The target is a bacterial threonylcarbamoyl-AMP synthase.

Target sequence: MILQINAEHPQPRRIDQVIETLKAGGLIAYPTDTVYGIGCDIFNKKAVEKLHRLVSEIKGSPDHSPLAFICRDLSNIAEYALVSDYAYRSLRRMLPGPYTFVLPATKLVPNVMLNKRKTVGIRVPDHPVALRIVERLGHPIATTSATHSDGDLIPDPWTIDDLYGHHIDIVIDGGYVFPQPSTVIDFCGDLPQLIRQGKGPLGDLEYVEML

Starting minibinder sequence: DLDEIIAAALKAFLQHFAKTPDRDSPLNRKLFAKLSRIYQKLERKIAKSKGTENKNAPYDGFI

Predicted complex (target, then binder):
Amino acid sequence: MILQINAEHPQPRRIDQVIETLKAGGLIAYPTDTVYGIGCDIFNKKAVEKLHRLVSEIKGSPDHSPLAFICRDLSNIAEYALVSDYAYRSLRRMLPGPYTFVLPATKLVPNVMLNKRKTVGIRVPDHPVALRIVERLGHPIATTSATHSDGDLIPDPWTIDDLYGHHIDIVIDGGYVFPQPSTVIDFCGDLPQLIRQGKGPLGDLEYVEML
Amino acid sequence: DLDEIIAAALKAFLQHFAKTPDRDSPLNRKLFAKLSRIYQKLERKIAKSKGTENKNAPYDGFI
Repeated sequence: MILQINAEHPQPRRIDQVIETLKAGGLIAYPTDTVYGIGCDIFNKKAVEKLHRLVSEIKGSPDHSPLAFICRDLSNIAEYALVSDYAYRSLRRMLPGPYTFVLPATKLVPNVMLNKRKTVGIRVPDHPVALRIVERLGHPIATTSATHSDGDLIPDPWTIDDLYGHHIDIVIDGGYVFPQPSTVIDFCGDLPQLIRQGKGPLGDLEYVEML
Repeated sequence: DLDEIIAAALKAFLQHFAKTPDRDSPLNRKLFAKLSRIYQKLERKIAKSKGTENKNAPYDGFI
């Protein structure tokens, strides 16, 4: 089902429908400041397993590609990831924004979300719809990018519905999202490591990104 | 480089087109989707030629 939601001023009743779907173990497609995501409640094991199958079987991605977390804010990140003092100061300046941060996982991360490294990829997107969903749900959502099988980003809700609509309970129409992925930075070591340069600029990163 | 010029032009066009009043018509949806794919393939070609492609990202599905 396509559900139109205003990207700048999300309608509260339409967000309530999204929250009901997530709590029932449904999958949603939703806009962010980088790409459309496909996500579910991280604490619903069946929903997370369904999302893993979608990634593995339909998108053609490797079975062990871990899902990312969408968090409300930095305090929400700190519940699920180990955040050093240095990482904390960097994240404060960069959040919300078009970044994915790879951090060591805490014990609160469900086993179905863990990878071999015991790390998590976490975002606080700069997008009113995504932020309102996580705020109203009260905990993170598990997520993957909405892509074609060849990895191209899908910038619109109608293509997502065409390709994945049989597996997704709500496809949120938040309009077009320009196809540019997040910047991925690994904060697990002593120094940040740039994994992927995407939409997020690196200019304020004091110690590692001298690009 | 010609690829970089074309990619910059496609980016500017797609960003402008996304804001136009008629962007949601069935024809414009198809056009946007096709140009978006062309843009993304060209950006990958440019990144590969410059050696800046991201080859060891720990999470392929990151948004």

Nothing here has been tested in a laboratory: all structures and effects on binding are computed predictions.

## Positions 28 and 58

What happens when the binder has leucine in place of Asn28 and lysine in place of Pro58?

The pair is predicted to stabilize the complex and becomes the current lead. Position 28, in the second helix, only grazes the target's Tyr176 before and after. In the tail loop, Lys58 brushes the target's Ser65 as well as Pro66, while binder Arg23 loses a backbone hydrogen bond to target Tyr176. These contacts do not explain the gain.

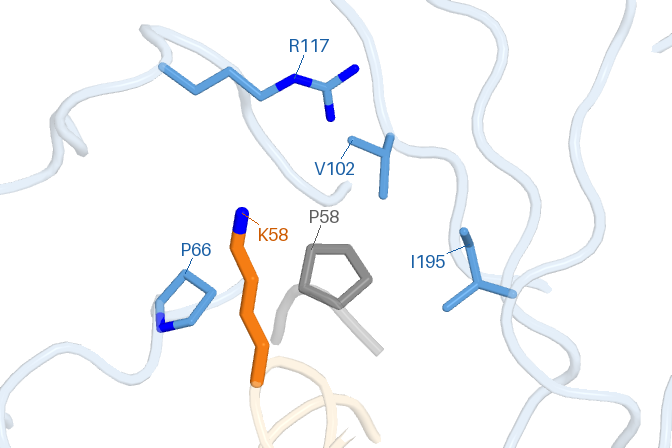
Lysine in place of Pro58 near target Pro66, Val102, Arg117 and Ile195, with the old side chain gray, the new one orange and target residues blue. Here and below, any dashes link polar atoms that lie close in one sampled model; some don't hold up in repeat predictions, and the text doesn't count them.

## Positions 28, 40 and 62

How does a variant fare with glycine in place of Leu28 and methionine in place of both Gln40 and Phe62?

It underperforms in silico and is dropped. In the second helix, Met40 cannot make glutamine's hydrogen bond to the backbone of target Leu153. In the tail, Met62 keeps most of the ring's neighbors but loses target Ala68, and binder residues 59 and 60 lose backbone hydrogen bonds. Gly28 still grazes target Tyr176 but may loosen its helix. Any of these could contribute.

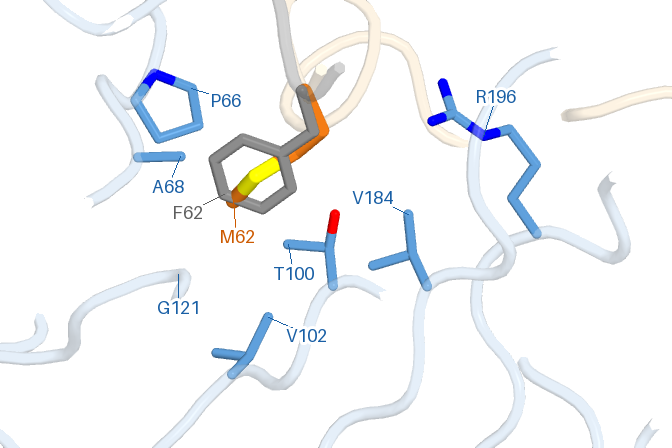
Methionine in place of Phe62 among target Pro66, Ala68, Thr100, Gly121 and Val184.

## Positions 28, 58 and 63

What about alanine in place of Leu28, with leucine in place of both Lys58 and Ile63?

Together they are predicted to be harmless but no better, so the current lead stays. Ala28 remains marginal, and Leu58 rests against target Pro66. At the binder's tip, Leu63 occupies much the same pocket as isoleucine, though without the contact with target Ile70 or the backbone hydrogen bond to target Arg123. Small gains and losses may cancel.

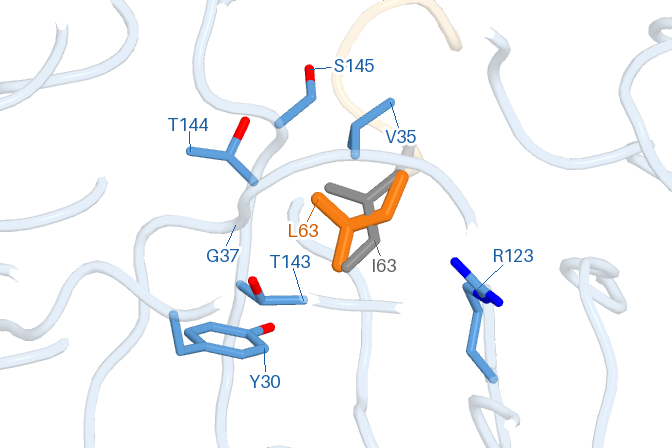
Leucine in place of Ile63 among target Val35, Gly37, Arg123 and Thr143.

## Positions 29 and 37

What follows from histidine in place of Arg29 and phenylalanine in place of Arg37?

This variant is predicted to impair binding severely and is discarded. Both positions lie in the second helix. His29 keeps the contact with target Trp158 and adds Tyr176. Arg37 had a hydrogen bond to target His148 and salt bridges with Asp150 and Asp152, whereas phenylalanine merely leans on Asp152. Removing a positive charge from this acidic patch is the likely cause, although the substitutions were not tried separately.

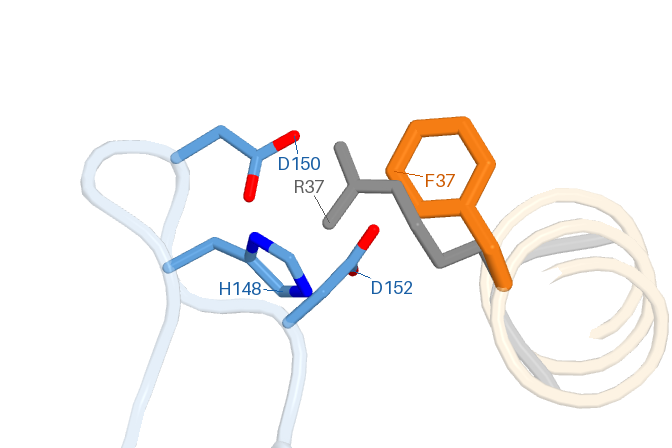
Phenylalanine in place of Arg37 beside target His148, Asp150 and Asp152.

## Positions 36, 58 and 63

What if valine in place of Ser36 accompanies leucine in place of both Lys58 and Ile63?

The combination outperforms the current lead in silico and replaces it. Serine, in the second helix, touched target Pro155; valine also reaches Pro179, a contact that binder Gln40 gives up. Leu58 meets target Pro66, Leu63 exchanges target Ile70 for Tyr30, and binder Gln15 gains a hydrogen bond to target Gln180. Since the same leucines brought no gain alongside Ala28, a nonpolar valine against the prolines is a plausible explanation, though it was never tried alone.

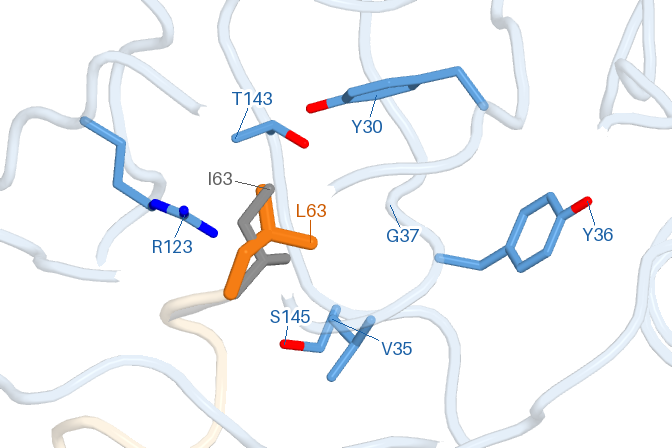
Leucine in place of Ile63 among target Tyr30, Val35, Arg123 and Thr143.

## Positions 23 and 28

Does anything change with lysine in place of Arg23 and alanine in place of Leu28?

Predicted binding stays about level, and neither is kept. Position 23, in the loop between the helices, has no lasting target contact with either side chain. Alanine skims target Tyr176 just as leucine does, suggesting that bulk at 28 matters little.

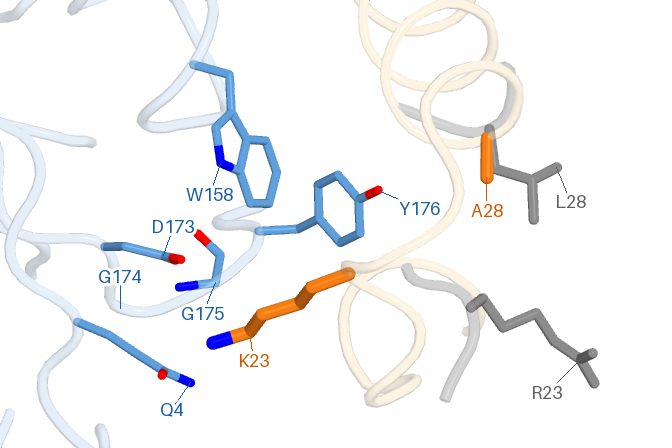
Lysine in place of Arg23 and alanine in place of Leu28 near target Trp158 and Tyr176, with the old binder laid onto the new pose.

## Position 15

What is the effect of isoleucine in place of Gln15?

The substitution is predicted to be neutral and is not adopted. From the first helix, isoleucine still lies against target Phe178 but cannot hydrogen bond to Gln180. That bond may be worth little, or a greasier surface against the ring may compensate.

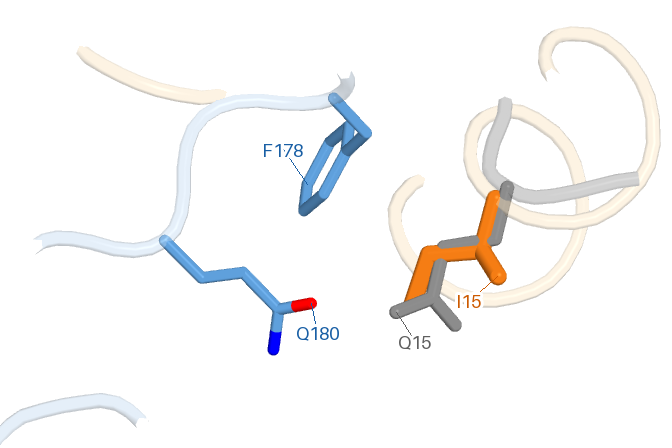
Isoleucine in place of Gln15 beside target Phe178 and Gln180.

## Positions 11, 23 and 27

How do arginine in place of Lys11, lysine in place of Arg23 and glutamate in place of Leu27 perform?

They match the current lead in silico, so it stands. Arg11, in the first helix, lies along target Phe178 as lysine did, probably because both have long hydrocarbon stems. Neither loop position 23 nor second-helix position 27 holds a target contact before or after.

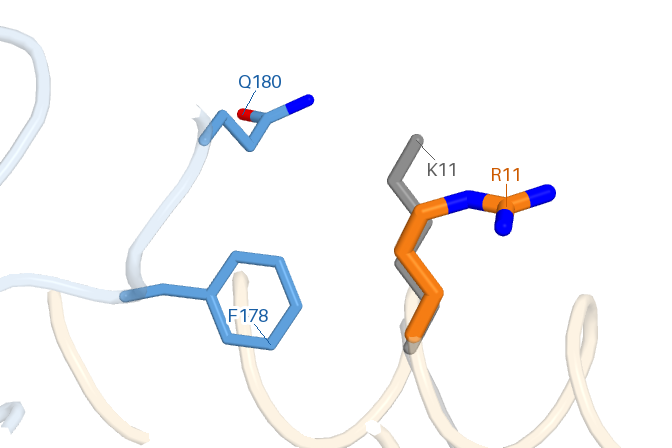
Arginine in place of Lys11 near target Phe178 and Gln180.

## Positions 14 and 39

What comes of asparagine in place of both Leu14 and Tyr39?

The pair is predicted to destabilize the complex and is set aside. The original residues, one from each helix, both press against target Phe178. Asn14 still reaches the ring, but Asn39 hardly does. Small polar side chains probably cover this aromatic surface poorly, though the blame cannot be divided between them.

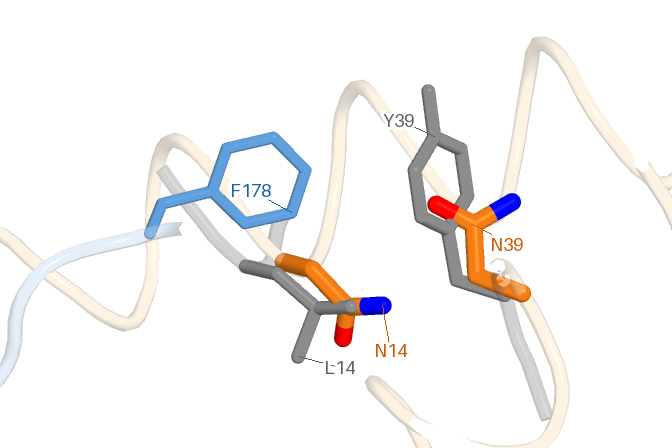
Asparagine in place of Leu14 and Tyr39 around target Phe178.

## Position 44

What does lysine in place of Arg44 do?

It is predicted to be harmless, without earning a place in the design. This second-helix position keeps its salt bridge with target Asp152, so either positive side chain appears to serve.

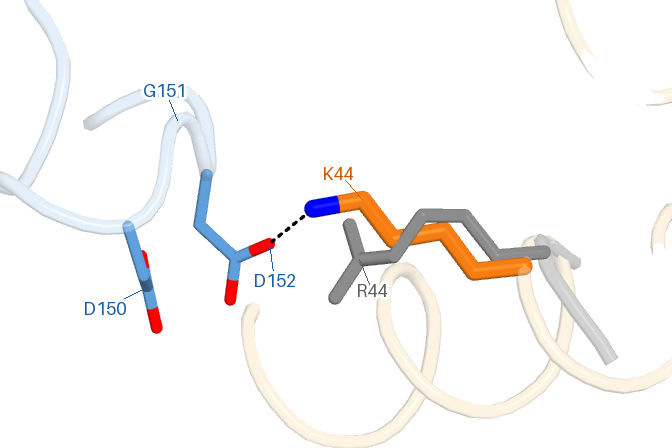
Lysine in place of Arg44 near target Asp150 and Asp152.

## Position 23

And threonine in place of Arg23?

No real change in binding is predicted, and arginine stays. Neither residue engages the target consistently from this loop, which may be why losing length and charge costs nothing apparent.

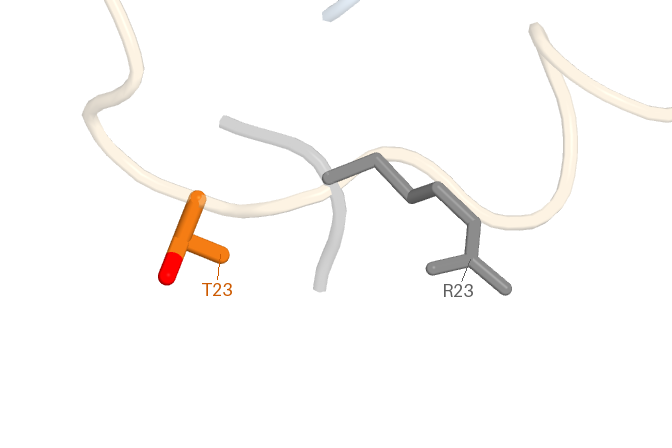
Threonine in place of Arg23, with the old binder laid onto the new pose and no target residue close enough to draw.

## Positions 16 and 58

Where does lysine in place of both His16 and Leu58 leave the design?

The variant performs about the same in silico and is not retained. Position 16, in the first helix, stays clear of the target. Lys58 trades leucine's firmer contact with target Pro66 for a light touch on Ser65 and Pro66, while binder Thr20 gains contact with target Tyr176. Close contact at 58 seems dispensable.

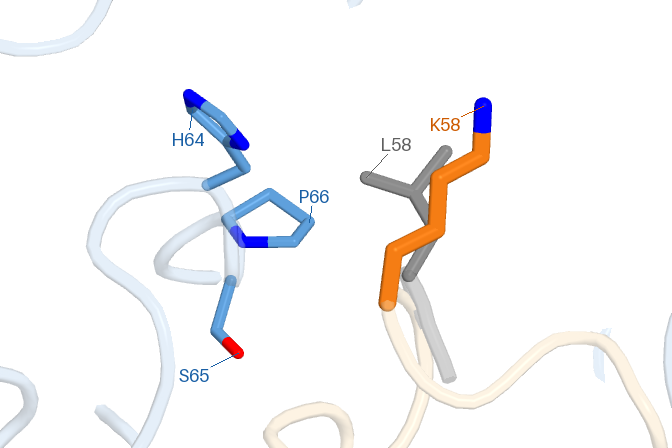
Lysine in place of Leu58 near target His64, Ser65 and Pro66.

## Positions 11, 24 and 58

What results from arginine in place of Lys11, asparagine in place of Asp24 and tyrosine in place of Leu58?

The set is predicted to neither help nor harm, leaving the current lead unchanged. Arg11 preserves the contact with target Phe178, and loop position 24 has no persistent partner either way. Tyr58 keeps target Pro66 and adds a hydrogen bond to Asn115, but that brings no evident net benefit.

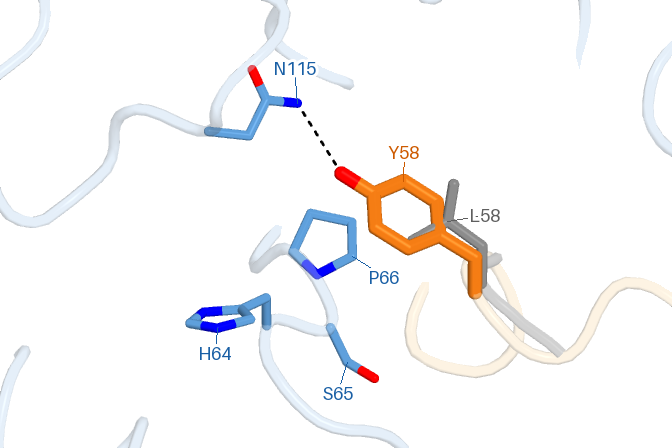
Tyrosine in place of Leu58 beside target Pro66 and Asn115.

## Position 54

How does aspartate in place of Asn54 affect the complex?

Its predicted stability is essentially unchanged, so asparagine remains. A negative charge in the tail might attract target Arg196, but aspartate only skims it, as asparagine did, and forms no salt bridge. Binder Asn56 gains contact with target Met210, to no visible advantage.

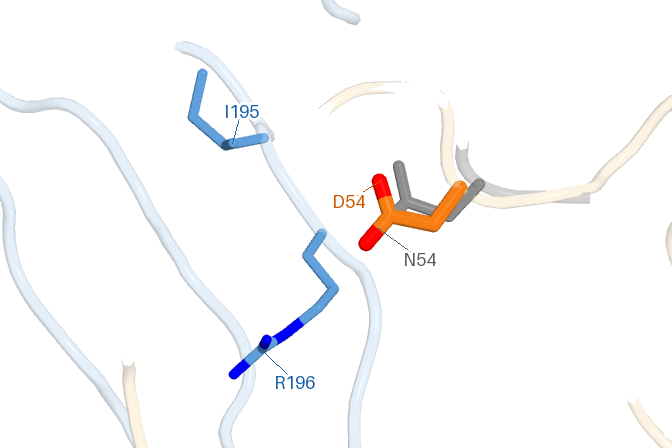
Aspartate in place of Asn54 near target Ile195 and Arg196.

## Position 21

What happens with glycine in place of Pro21?

This substitution is predicted to improve binding and is carried forward. Proline, in the loop between the helices, had no stable target contact, and glycine only brushes target Tyr176. Its neighbors change more: binder Asp22 gains a backbone hydrogen bond to Tyr176, and Arg23 now lies against that residue. Removing proline's rigid ring probably lets the loop settle onto the target.

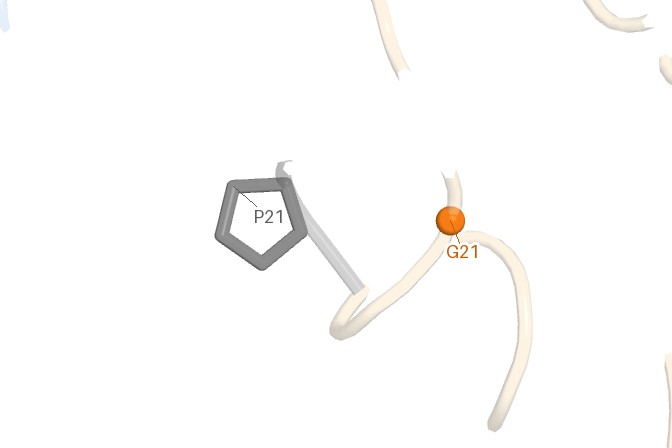
Glycine in place of Pro21, with the old binder laid onto the new pose and no target residue close enough to draw.

## What the target wants

The best design carries Gly21, Leu28, Val36, Leu58 and Leu63. It far outperforms the starting binder in silico, and its interface is modelled with confidence.

Final sequence: DLDEIIAAALKAFLQHFAKTGDRDSPLLRKLFAKLVRIYQKLERKIAKSKGTENKNALYDGFL

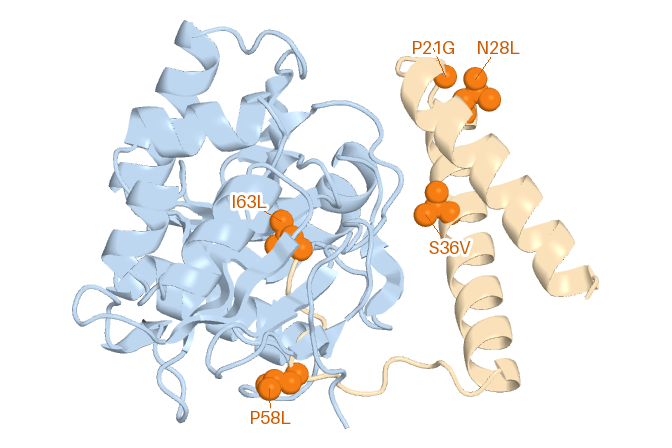
The whole final complex, with the target pale blue, the binder pale orange and side chains that differ from the start as orange spheres.

The predictions favor positive charge at binder positions 37, 41 and 44, facing target Asp150 and Asp152, with lysine acceptable at 44. They favor substantial hydrophobic side chains at binder positions 14 and 39 around target Phe178, and probably valine at 36 against target Pro155 and Pro179. Glycine at 21 appears to help the binder's loop meet target Tyr176.

In the binder's tail, the models support keeping Phe62 and a branched aliphatic residue at 63, both nestled into the target and anchored by backbone hydrogen bonds. Binder Gln40, bonded to the backbone of target Leu153, also seems worth keeping. Binder positions 11, 15, 23, 54 and 58 tolerate the alternatives tried.

The predictions argue against an uncharged ring at binder position 37, small polar residues at 14 and 39, and methionine at 40 and 62, though each warning comes from substitutions made in combination.